Scientist: The target is an antitoxin from the Bacteroidota/Chlorobiota group.

Its sequence is: MDTAAITAHIELNPQVRFGKPVVKGTRTTVAEVLEMLANGMSATDIGEDFPVIGAAQVRACLLYAAYKESIVLLAAA

The starting nanobody is: QLQLVESGGGLVQAGGSMRLSCAASRNLGYYVVGWHRQAPGKQRELVAKIEREETDYADSVKGRFTISRDNTKNTVYLQMNSLKVEDTAVYYCAAVPIGGSGSYWGQGTQVTVSS

Backbone model:
Amino acid sequence: MDTAAITAHIELNPQVRFGKPVVKGTRTTVAEVLEMLANGMSATDIGEDFPVIGAAQVRACLLYAAYKESIVLLAAA
Amino acid sequence: QLQLVESGGGLVQAGGSMRLSCAASRNLGYYVVGWHRQAPGKQRELVAKIEREETDYADSVKGRFTISRDNTKNTVYLQMNSLKVEDTAVYYCAAVPIGGSGSYWGQGTQVTVSS
Repeated sequence: MDTAAITAHIELNPQVRFGKPVVKGTRTTVAEVLEMLANGMSATDIGEDFPVIGAAQVRACLLYAAYKESIVLLAAA
Repeated sequence: QLQLVESGGGLVQAGGSMRLSCAASRNLGYYVVGWHRQAPGKQRELVAKIEREETDYADSVKGRFTISRDNTKNTVYLQMNSLKVEDTAVYYCAAVPIGGSGSYWGQGTQVTVSS
């Protein structure tokens, strides 16, 4: 998992969006970027509308979600 | 590129109702979506907008027009009630990315209110 890409582009700031993870330099949450993708926007489409959110930032949002999913702890070991 | 197509315009009697549709090529939830109108010889004016769950209206249409969104159909509507001859215009749908740049416009649909 390329966690360096996550920390390079994703920020947690209690003063922004109630501390939800956002793309650095923006108020756009990781969840919002993922919803844009799920609703059919390409990374190119996102970058046309949100110039700070390019391919690297979209990739970081995907990696963030994958990392969060990978750390789910199973209670029944 | 986001594409917007208006429909639902036509001829209607004063006091009547009409619903305009703005069909989009993708989800509009991350855009400020507005209905604008331009009457002959007049400047284009914003009549209604929706941003996330918040709506706003021009004073001239408050209480008569309602903007709404159906995300399952990528469509924004303008319900126009108690129509007046003064509402006669070409109605345009426009979308601006929330926190982004640029704007997207449809080609417009004619609304004609007869007395």

Colleague: Every structure and outcome here is a computed prediction, with no measurement behind it.

Scientist: The first variant changes binder Arg26 to Tyr and Tyr30 to Lys, both in CDR1. Arg26 forms salt bridges with target Asp45 and Asp49, and Tyr30 rests against target Glu35 and Met36. What happens?

Colleague: The pair is computed to be strongly unfavorable relative to the start. No reliable binding pose emerges, and the two mutations' effects cannot be separated here.

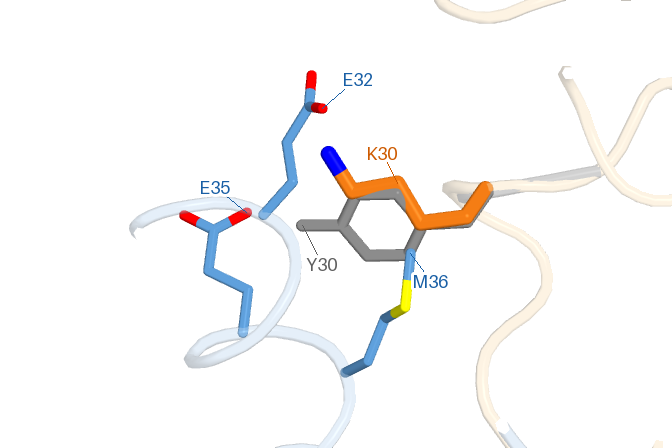
Binder Tyr30 to Lys, overlaid on the earlier pose, with the old side chain gray, the new one orange, and target Glu32, Glu35 and Met36 blue. Only one of the repeated predictions is pictured each time, with dashes for its possible hydrogen bonds; the text counts only contacts that most of the models share.

Scientist: What about Gly100 to Trp with Tyr104 to Lys, in CDR3? Gly100 grazes target Asp49 and Phe50, while Tyr104 hydrogen-bonds to that aspartate.

Colleague: That is computed to be unfavorable, and the binder's placement becomes uncertain. Tryptophan may crowd the loop, or the tyrosine's hydrogen bond may be missed.

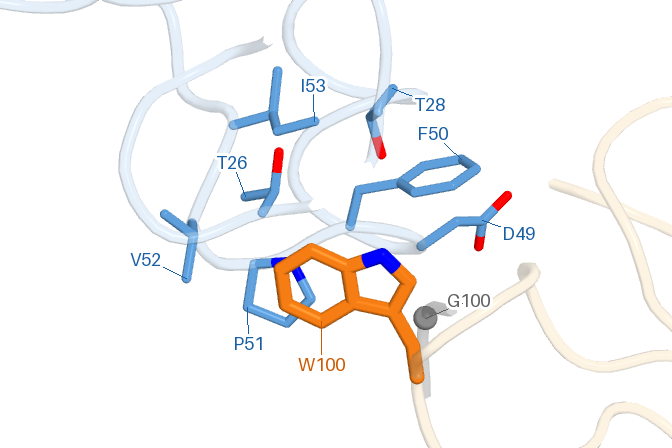
Binder Gly100 to Trp, with target residues including Asp49, Phe50 and Pro51.

Scientist: Suppose the only mutation is Arg26 to His, replacing the partner of target Asp45 and Asp49.

Colleague: It is computed to be about neutral, so the start remains the running best. His26 lies against target Met41, and binder Tyr104 gains packing against target Asp49. These contacts may offset the lost salt bridges.

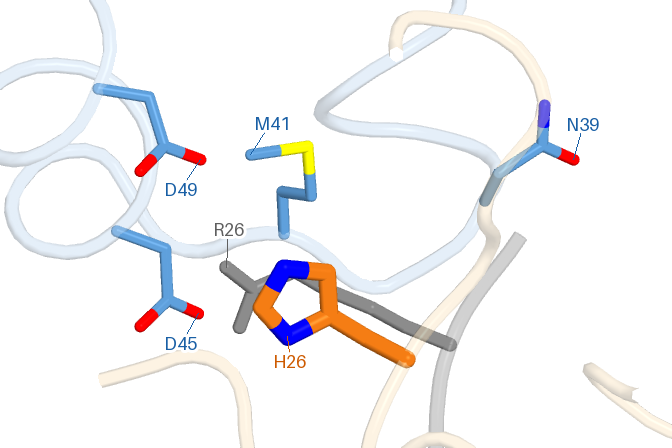
Binder Arg26 to His, with target Asn39, Met41, Asp45 and Asp49.

Scientist: In CDR3, Gly99 only brushes target Phe50. How does Gly99 to Phe fare?

Colleague: The change is computed to be unfavorable. With no dependable pose, I can only suggest that a large, nonpolar ring fits this spot poorly.

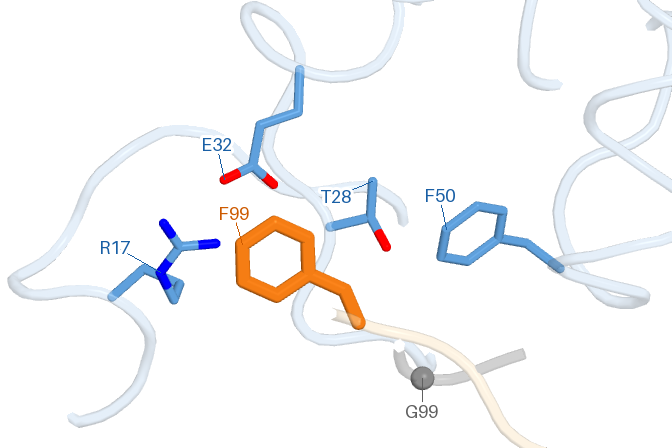
Binder Gly99 to Phe, with target Arg17, Thr28, Glu32 and Phe50.

Scientist: And Gly99 to Asp, at that same spot beside target Phe50?

Colleague: This one is computed to be favorable and becomes the running best. Asp99 settles against target Arg27 and forms a salt bridge, so matching charges probably explain the gain. Binder Ser101 and Tyr104 also pick up packing against target Pro51 and Asp49, respectively.

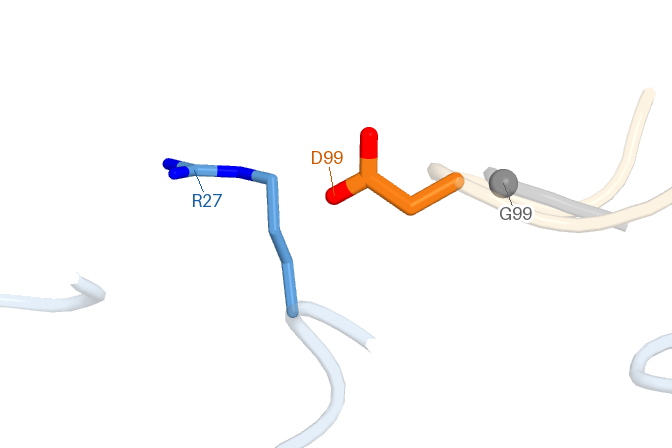
Binder Gly99 to Asp, with target Arg27.

Scientist: Keeping Asp99, the next variant adds Gly29 to Thr and Tyr30 to Asn in CDR1. Gly29 has no consistent contact. Tyr30 hydrogen-bonds to target Glu35 and Asn39 and leans on target Glu35 and Met36.

Colleague: Together they are computed to be favorable, and both carry forward. Thr29 skims target Glu35 and Asn39, Asn30 stays against target Met36, and binder Asn27 gains a hydrogen bond to target Asn39. The loop may sit more comfortably, though neither mutation can be credited alone.

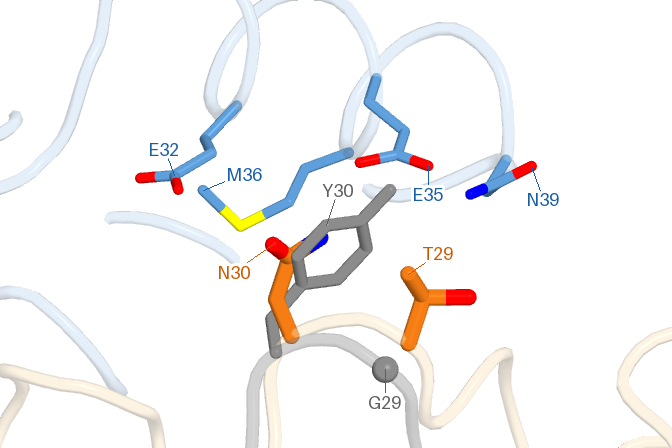
Binder Tyr30 to Asn and Gly29 to Thr, with target Glu32, Glu35, Met36 and Asn39.

Scientist: Now Arg52 to Met, in CDR2, with Asp99 to Ser. Arg52 makes a salt bridge with target Glu32 but sits near the like-charged target Arg17. Asp99 pairs with target Arg27.

Colleague: The combination is computed to be strongly unfavorable, with no trustworthy pose. Neither replacement can form a salt bridge, which may outweigh any relief from repulsion.

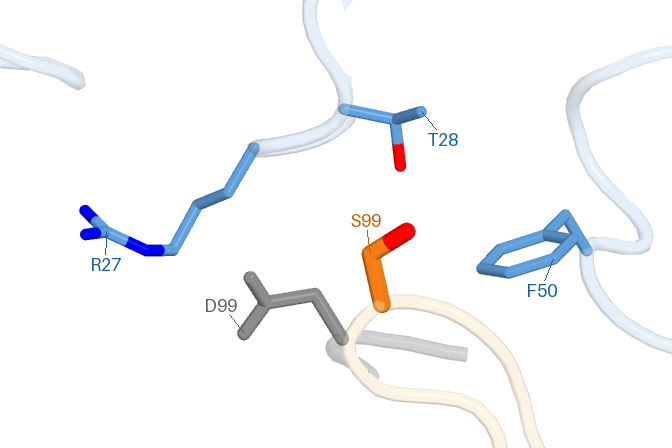
Binder Asp99 to Ser, overlaid on the earlier pose, with target Arg27, Thr28 and Phe50.

Scientist: Pro97 in CDR3 nestles against target Asp49 and Phe50. What does Pro97 to Asn do?

Colleague: By itself it is computed to be highly unfavorable, and the binder cannot be placed reliably. Proline likely supplies both a nonpolar surface for the target's aromatic ring and a rigid backbone for the loop. Asparagine offers neither.

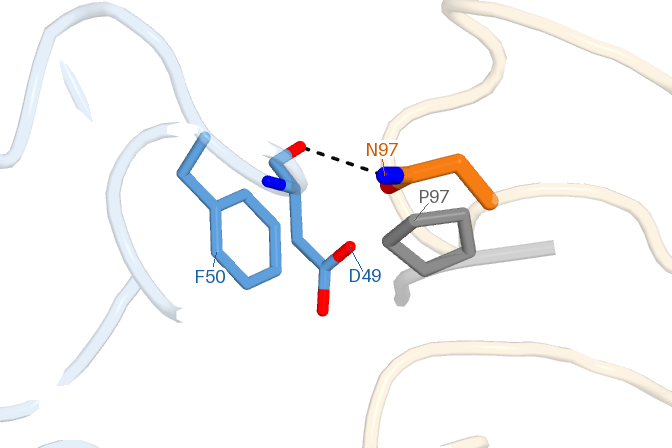
Binder Pro97 to Asn, with target Asp49 and Phe50.

Scientist: Take Arg26 to Tyr with Arg52 to Lys. Arg26 now touches target Met41 as well as bridging to target Asp45 and Asp49. Arg52 still pairs with target Glu32.

Colleague: This variant is computed to be very unfavorable and yields no convincing pose. Lysine preserves the charge at position 52, but its own effect is unknown because the tyrosine comes with it.

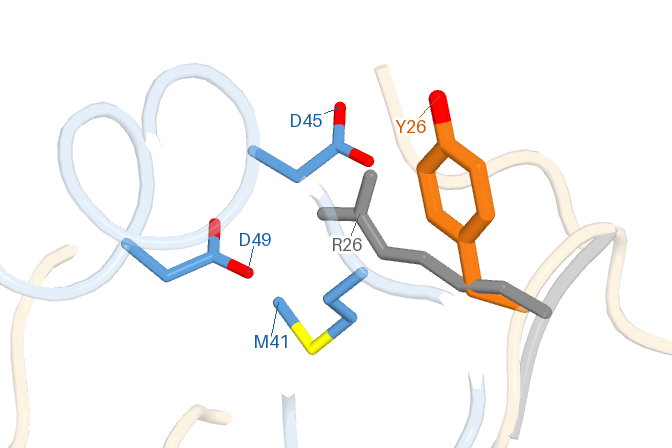
Binder Arg26 to Tyr, overlaid on the earlier pose, with target Met41, Asp45 and Asp49.

Scientist: What of Thr29 to Asn with Asn30 to Glu? Thr29 lightly contacts target Glu35 and Asn39, and Asn30 rests on target Met36.

Colleague: They are computed to be strongly unfavorable, leaving the pose unresolved. One plausible cause is the new negative charge near target Glu32 and Glu35.

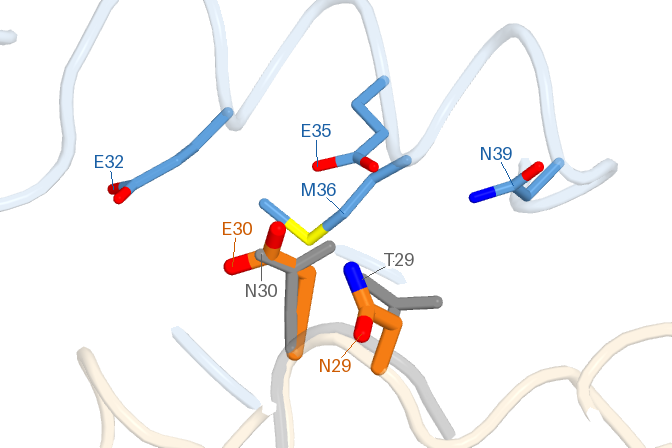
Binder Asn30 to Glu and Thr29 to Asn, overlaid on the earlier pose, with target Glu32, Glu35, Met36 and Asn39.

Scientist: Next come Arg26 to Lys and Tyr104 to Phe. Arg26 contacts target Met41, Asp45 and Asp49, while Tyr104 both hydrogen-bonds to and lies against target Asp49.

Colleague: Conservative as they look, they are computed to be highly unfavorable. Both still reach target Asp49, Lys26 by a salt bridge and Phe104 by packing alone. Binder Asn30 and Tyr31 gain contact with target Phe50, and binder Arg52 with target Arg17. However, binder Asn27 loses its hydrogen bond, Asp99 its salt bridge and Ser101 its packing. The missing tyrosine hydroxyl may loosen the network, though the lysine could contribute.

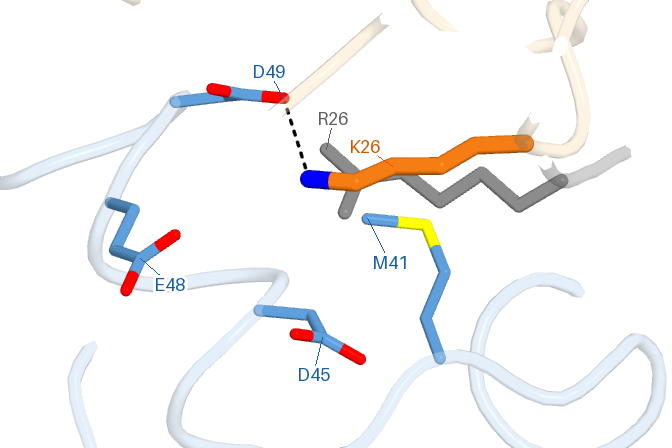
Binder Arg26 to Lys, with target Met41, Asp45, Glu48 and Asp49.

Scientist: Binder Ser101 shares a backbone-to-backbone hydrogen bond with target Asp49 and touches target Pro51. How about Ser101 to Leu?

Colleague: Leucine is computed to be unfavorable. Both contacts survive, and the same new packing appears as in the previous variant. But binder Asn27 loses its bond to target Asn39, and Asp99 its packing against target Arg27, so the cost may be indirect.

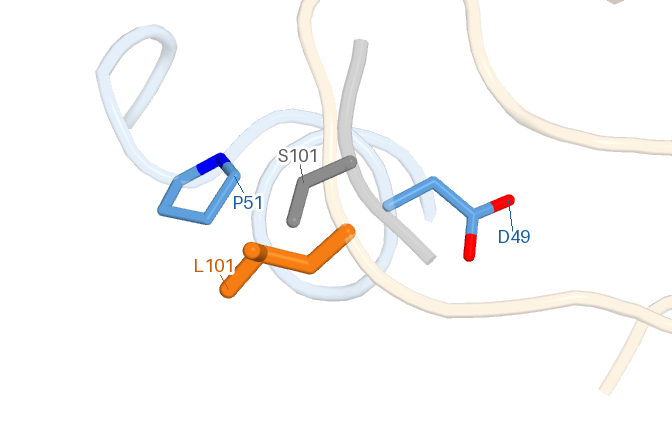
Binder Ser101 to Leu, with target Asp49 and Pro51.

Scientist: What does Arg26 to Tyr do alone, given the arginine's contacts with target Met41, Asp45 and Asp49?

Colleague: It is computed to be strongly unfavorable, with no credible pose. Histidine is tolerated in the starting design, so lost salt bridges seem an incomplete explanation. The larger tyrosine ring may simply not fit.

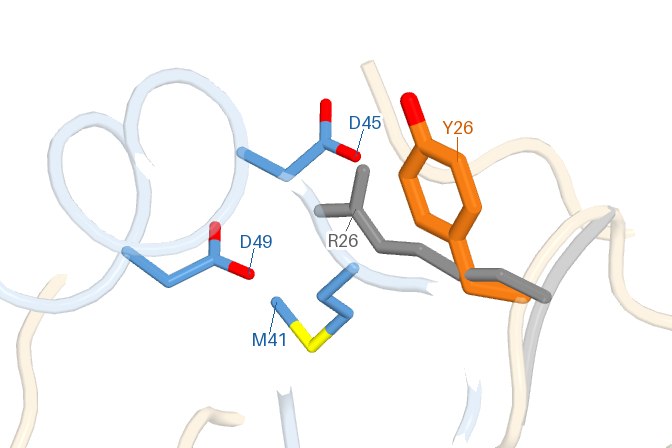
Binder Arg26 to Tyr, overlaid on the earlier pose, with target Met41, Asp45 and Asp49.

Scientist: And Arg26 to Tyr together with Tyr104 to Leu? Both original residues engage target Asp49.

Colleague: Again the result is computed to be very unfavorable, and the pose is uncertain. Leucine cannot replace the hydrogen bond, but Tyr26 could account for the decline by itself.

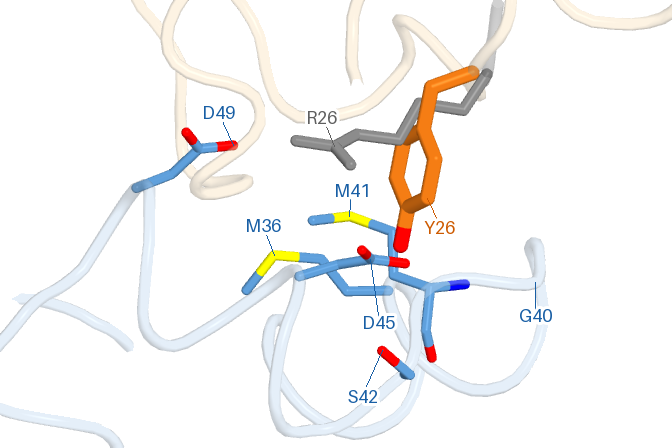
Binder Arg26 to Tyr, overlaid on the earlier pose, with target residues including Met36, Met41, Asp45 and Asp49.

Scientist: Consider Val32 to Ser in CDR1 with Arg52 to Tyr. Val32 makes no lasting contact, and Arg52 pairs with target Glu32 while lying near target Arg17.

Colleague: The pair is computed to be favorable and joins the running best. Tyr52 lies against target Arg17 and Arg27 and hydrogen-bonds to the latter's backbone. Binder Asn30 gains a hydrogen bond to target Glu32 and packing against it and target Phe50. Meanwhile, binder Arg26 releases target Asp45, and binder Asn27 loses its bond to target Asn39. Trading charge repulsion for a ring against arginines probably helps, although Ser32, still without a steady contact, may act indirectly.

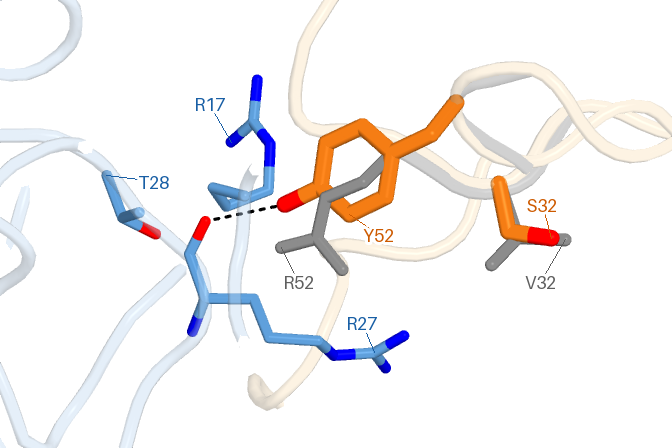
Binder Arg52 to Tyr and Val32 to Ser, with the old binder overlaid on the new pose beside target Arg17, Arg27 and Thr28.

Scientist: From there, what about Thr29 to Glu and Tyr52 to His? Thr29 now grazes target Glu32, and Tyr52 contacts those two target arginines.

Colleague: That is computed to be strongly unfavorable. Glu29 sits near the like-charged target Glu35, and His52 has no stable contact. Binder Asn30 loses its hydrogen bond, and both it and binder Tyr31 come off target Phe50. Repulsion and lost packing may both contribute.

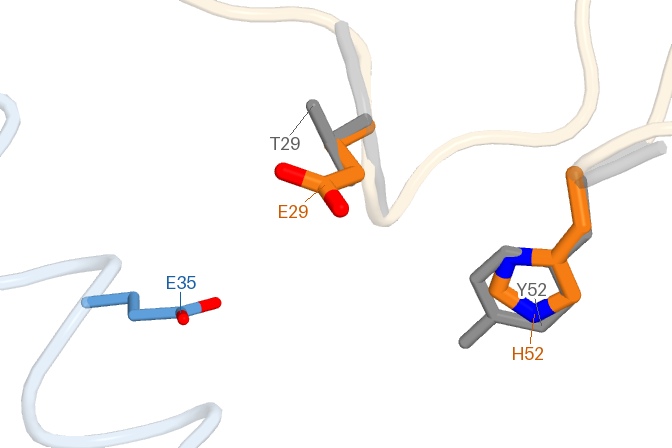
Binder Tyr52 to His and Thr29 to Glu, with the old binder overlaid on the new pose beside target Glu35.

Scientist: Another variant combines Arg26 to Lys with Ser101 to Arg. Arg26 touches target Met41 and bridges to target Asp49, while Ser101 contacts target Asp49 and Pro51.

Colleague: The effect is computed to be roughly neutral, and neither is kept. Lys26 merely brushes target Met41, while Arg101 preserves both of serine's contacts. A backbone hydrogen bond needs no particular side chain, which may explain some of the tolerance.

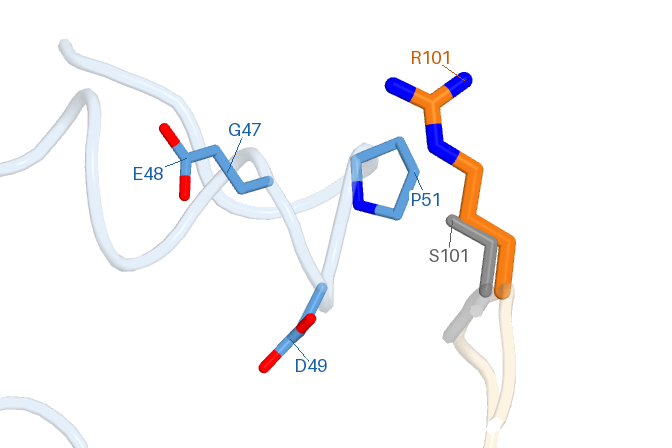
Binder Ser101 to Arg, with target Gly47, Glu48, Asp49 and Pro51.

Scientist: Binder Asn30 hydrogen-bonds to target Glu32 and sits against target Glu32, Met36 and Phe50. What follows from Asn30 to His?

Colleague: It is computed to make little difference, so Asn30 stays. The pose shifts, with His30 touching target Glu32, Glu35 and Met36 and hydrogen-bonding to Glu35. Binder Arg26 and Asn27 regain target Asp45 and Asn39. In exchange, binder Tyr31 leaves target Phe50, Tyr52 leaves target Arg17, and binder Glu51 loses a salt bridge to target Arg27. The changes appear to cancel.

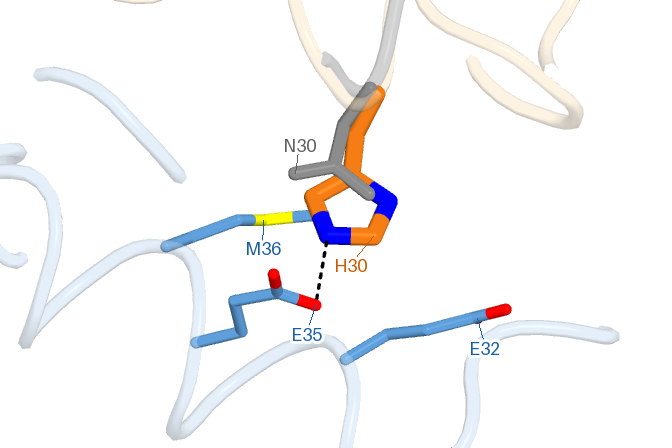
Binder Asn30 to His, with the old binder overlaid on the new pose beside target Glu32, Glu35 and Met36.

Scientist: How about Glu51 to Asp with Tyr52 to Asn, in CDR2? Glu51 pairs with target Arg27, and Tyr52 rests against target Arg17 and Arg27.

Colleague: These are computed to be highly unfavorable. The pose moves, and neither new residue holds a contact, perhaps because both are too short. Binder Asn27 gains target Asn39, but Asn30 loses target Glu32 and Phe50.

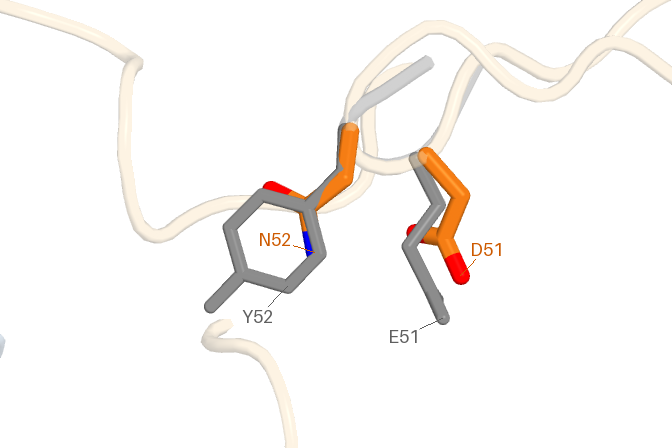
Binder Tyr52 to Asn and Glu51 to Asp, with the old binder overlaid on the new pose and no target residue near enough to draw.

Scientist: Which design is best overall?

Colleague: The one carrying Gly29 to Thr, Tyr30 to Asn, Val32 to Ser, Arg52 to Tyr and Gly99 to Asp. It is computed to be far more favorable than the start, with moderate confidence in its predicted interface.

Its sequence is: QLQLVESGGGLVQAGGSMRLSCAASRNLTNYSVGWHRQAPGKQRELVAKIEYEETDYADSVKGRFTISRDNTKNTVYLQMNSLKVEDTAVYYCAAVPIDGSGSYWGQGTQVTVSS

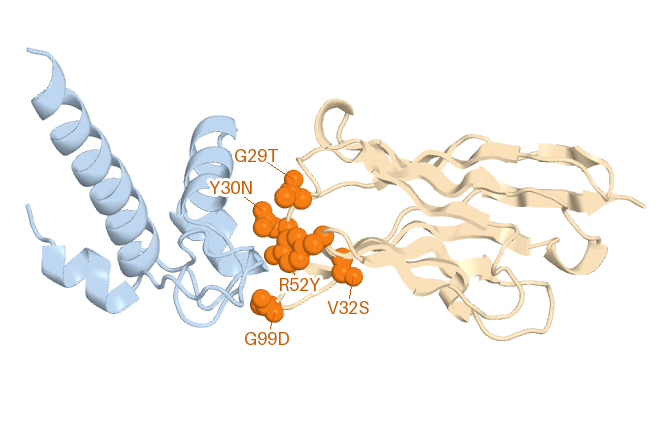
The final complex, with the target pale blue, the binder pale orange and side chains that differ from the start as orange spheres.

Scientist: So what does this target want from a binder?

Colleague: Around target Arg17 and Arg27, the predictions favor acidic side chains that can reach, binder Glu51 and Asp99, alongside the aromatic, hydrogen-bonding Tyr52. Of these, only Asp99 has its benefit isolated.

At target Asp49, Phe50 and Pro51, they favor keeping the rigid binder Pro97, the hydrogen-bonding Tyr31 and Tyr104, and the backbone bond from Ser101. Binder Arg26 adds a salt bridge, though histidine or lysine is tolerated in some settings. Facing target Glu32, Glu35 and Met36, binder position 30 does best with a neutral polar residue, asparagine or histidine.

The predictions disfavor binder Tyr26, Asn97, Phe99 and Leu101 individually. Less directly, paired mutations argue against acids at binder positions 29 and 30, shorter side chains at 51 and 52, bulk at 100, and losing the hydroxyl at 104.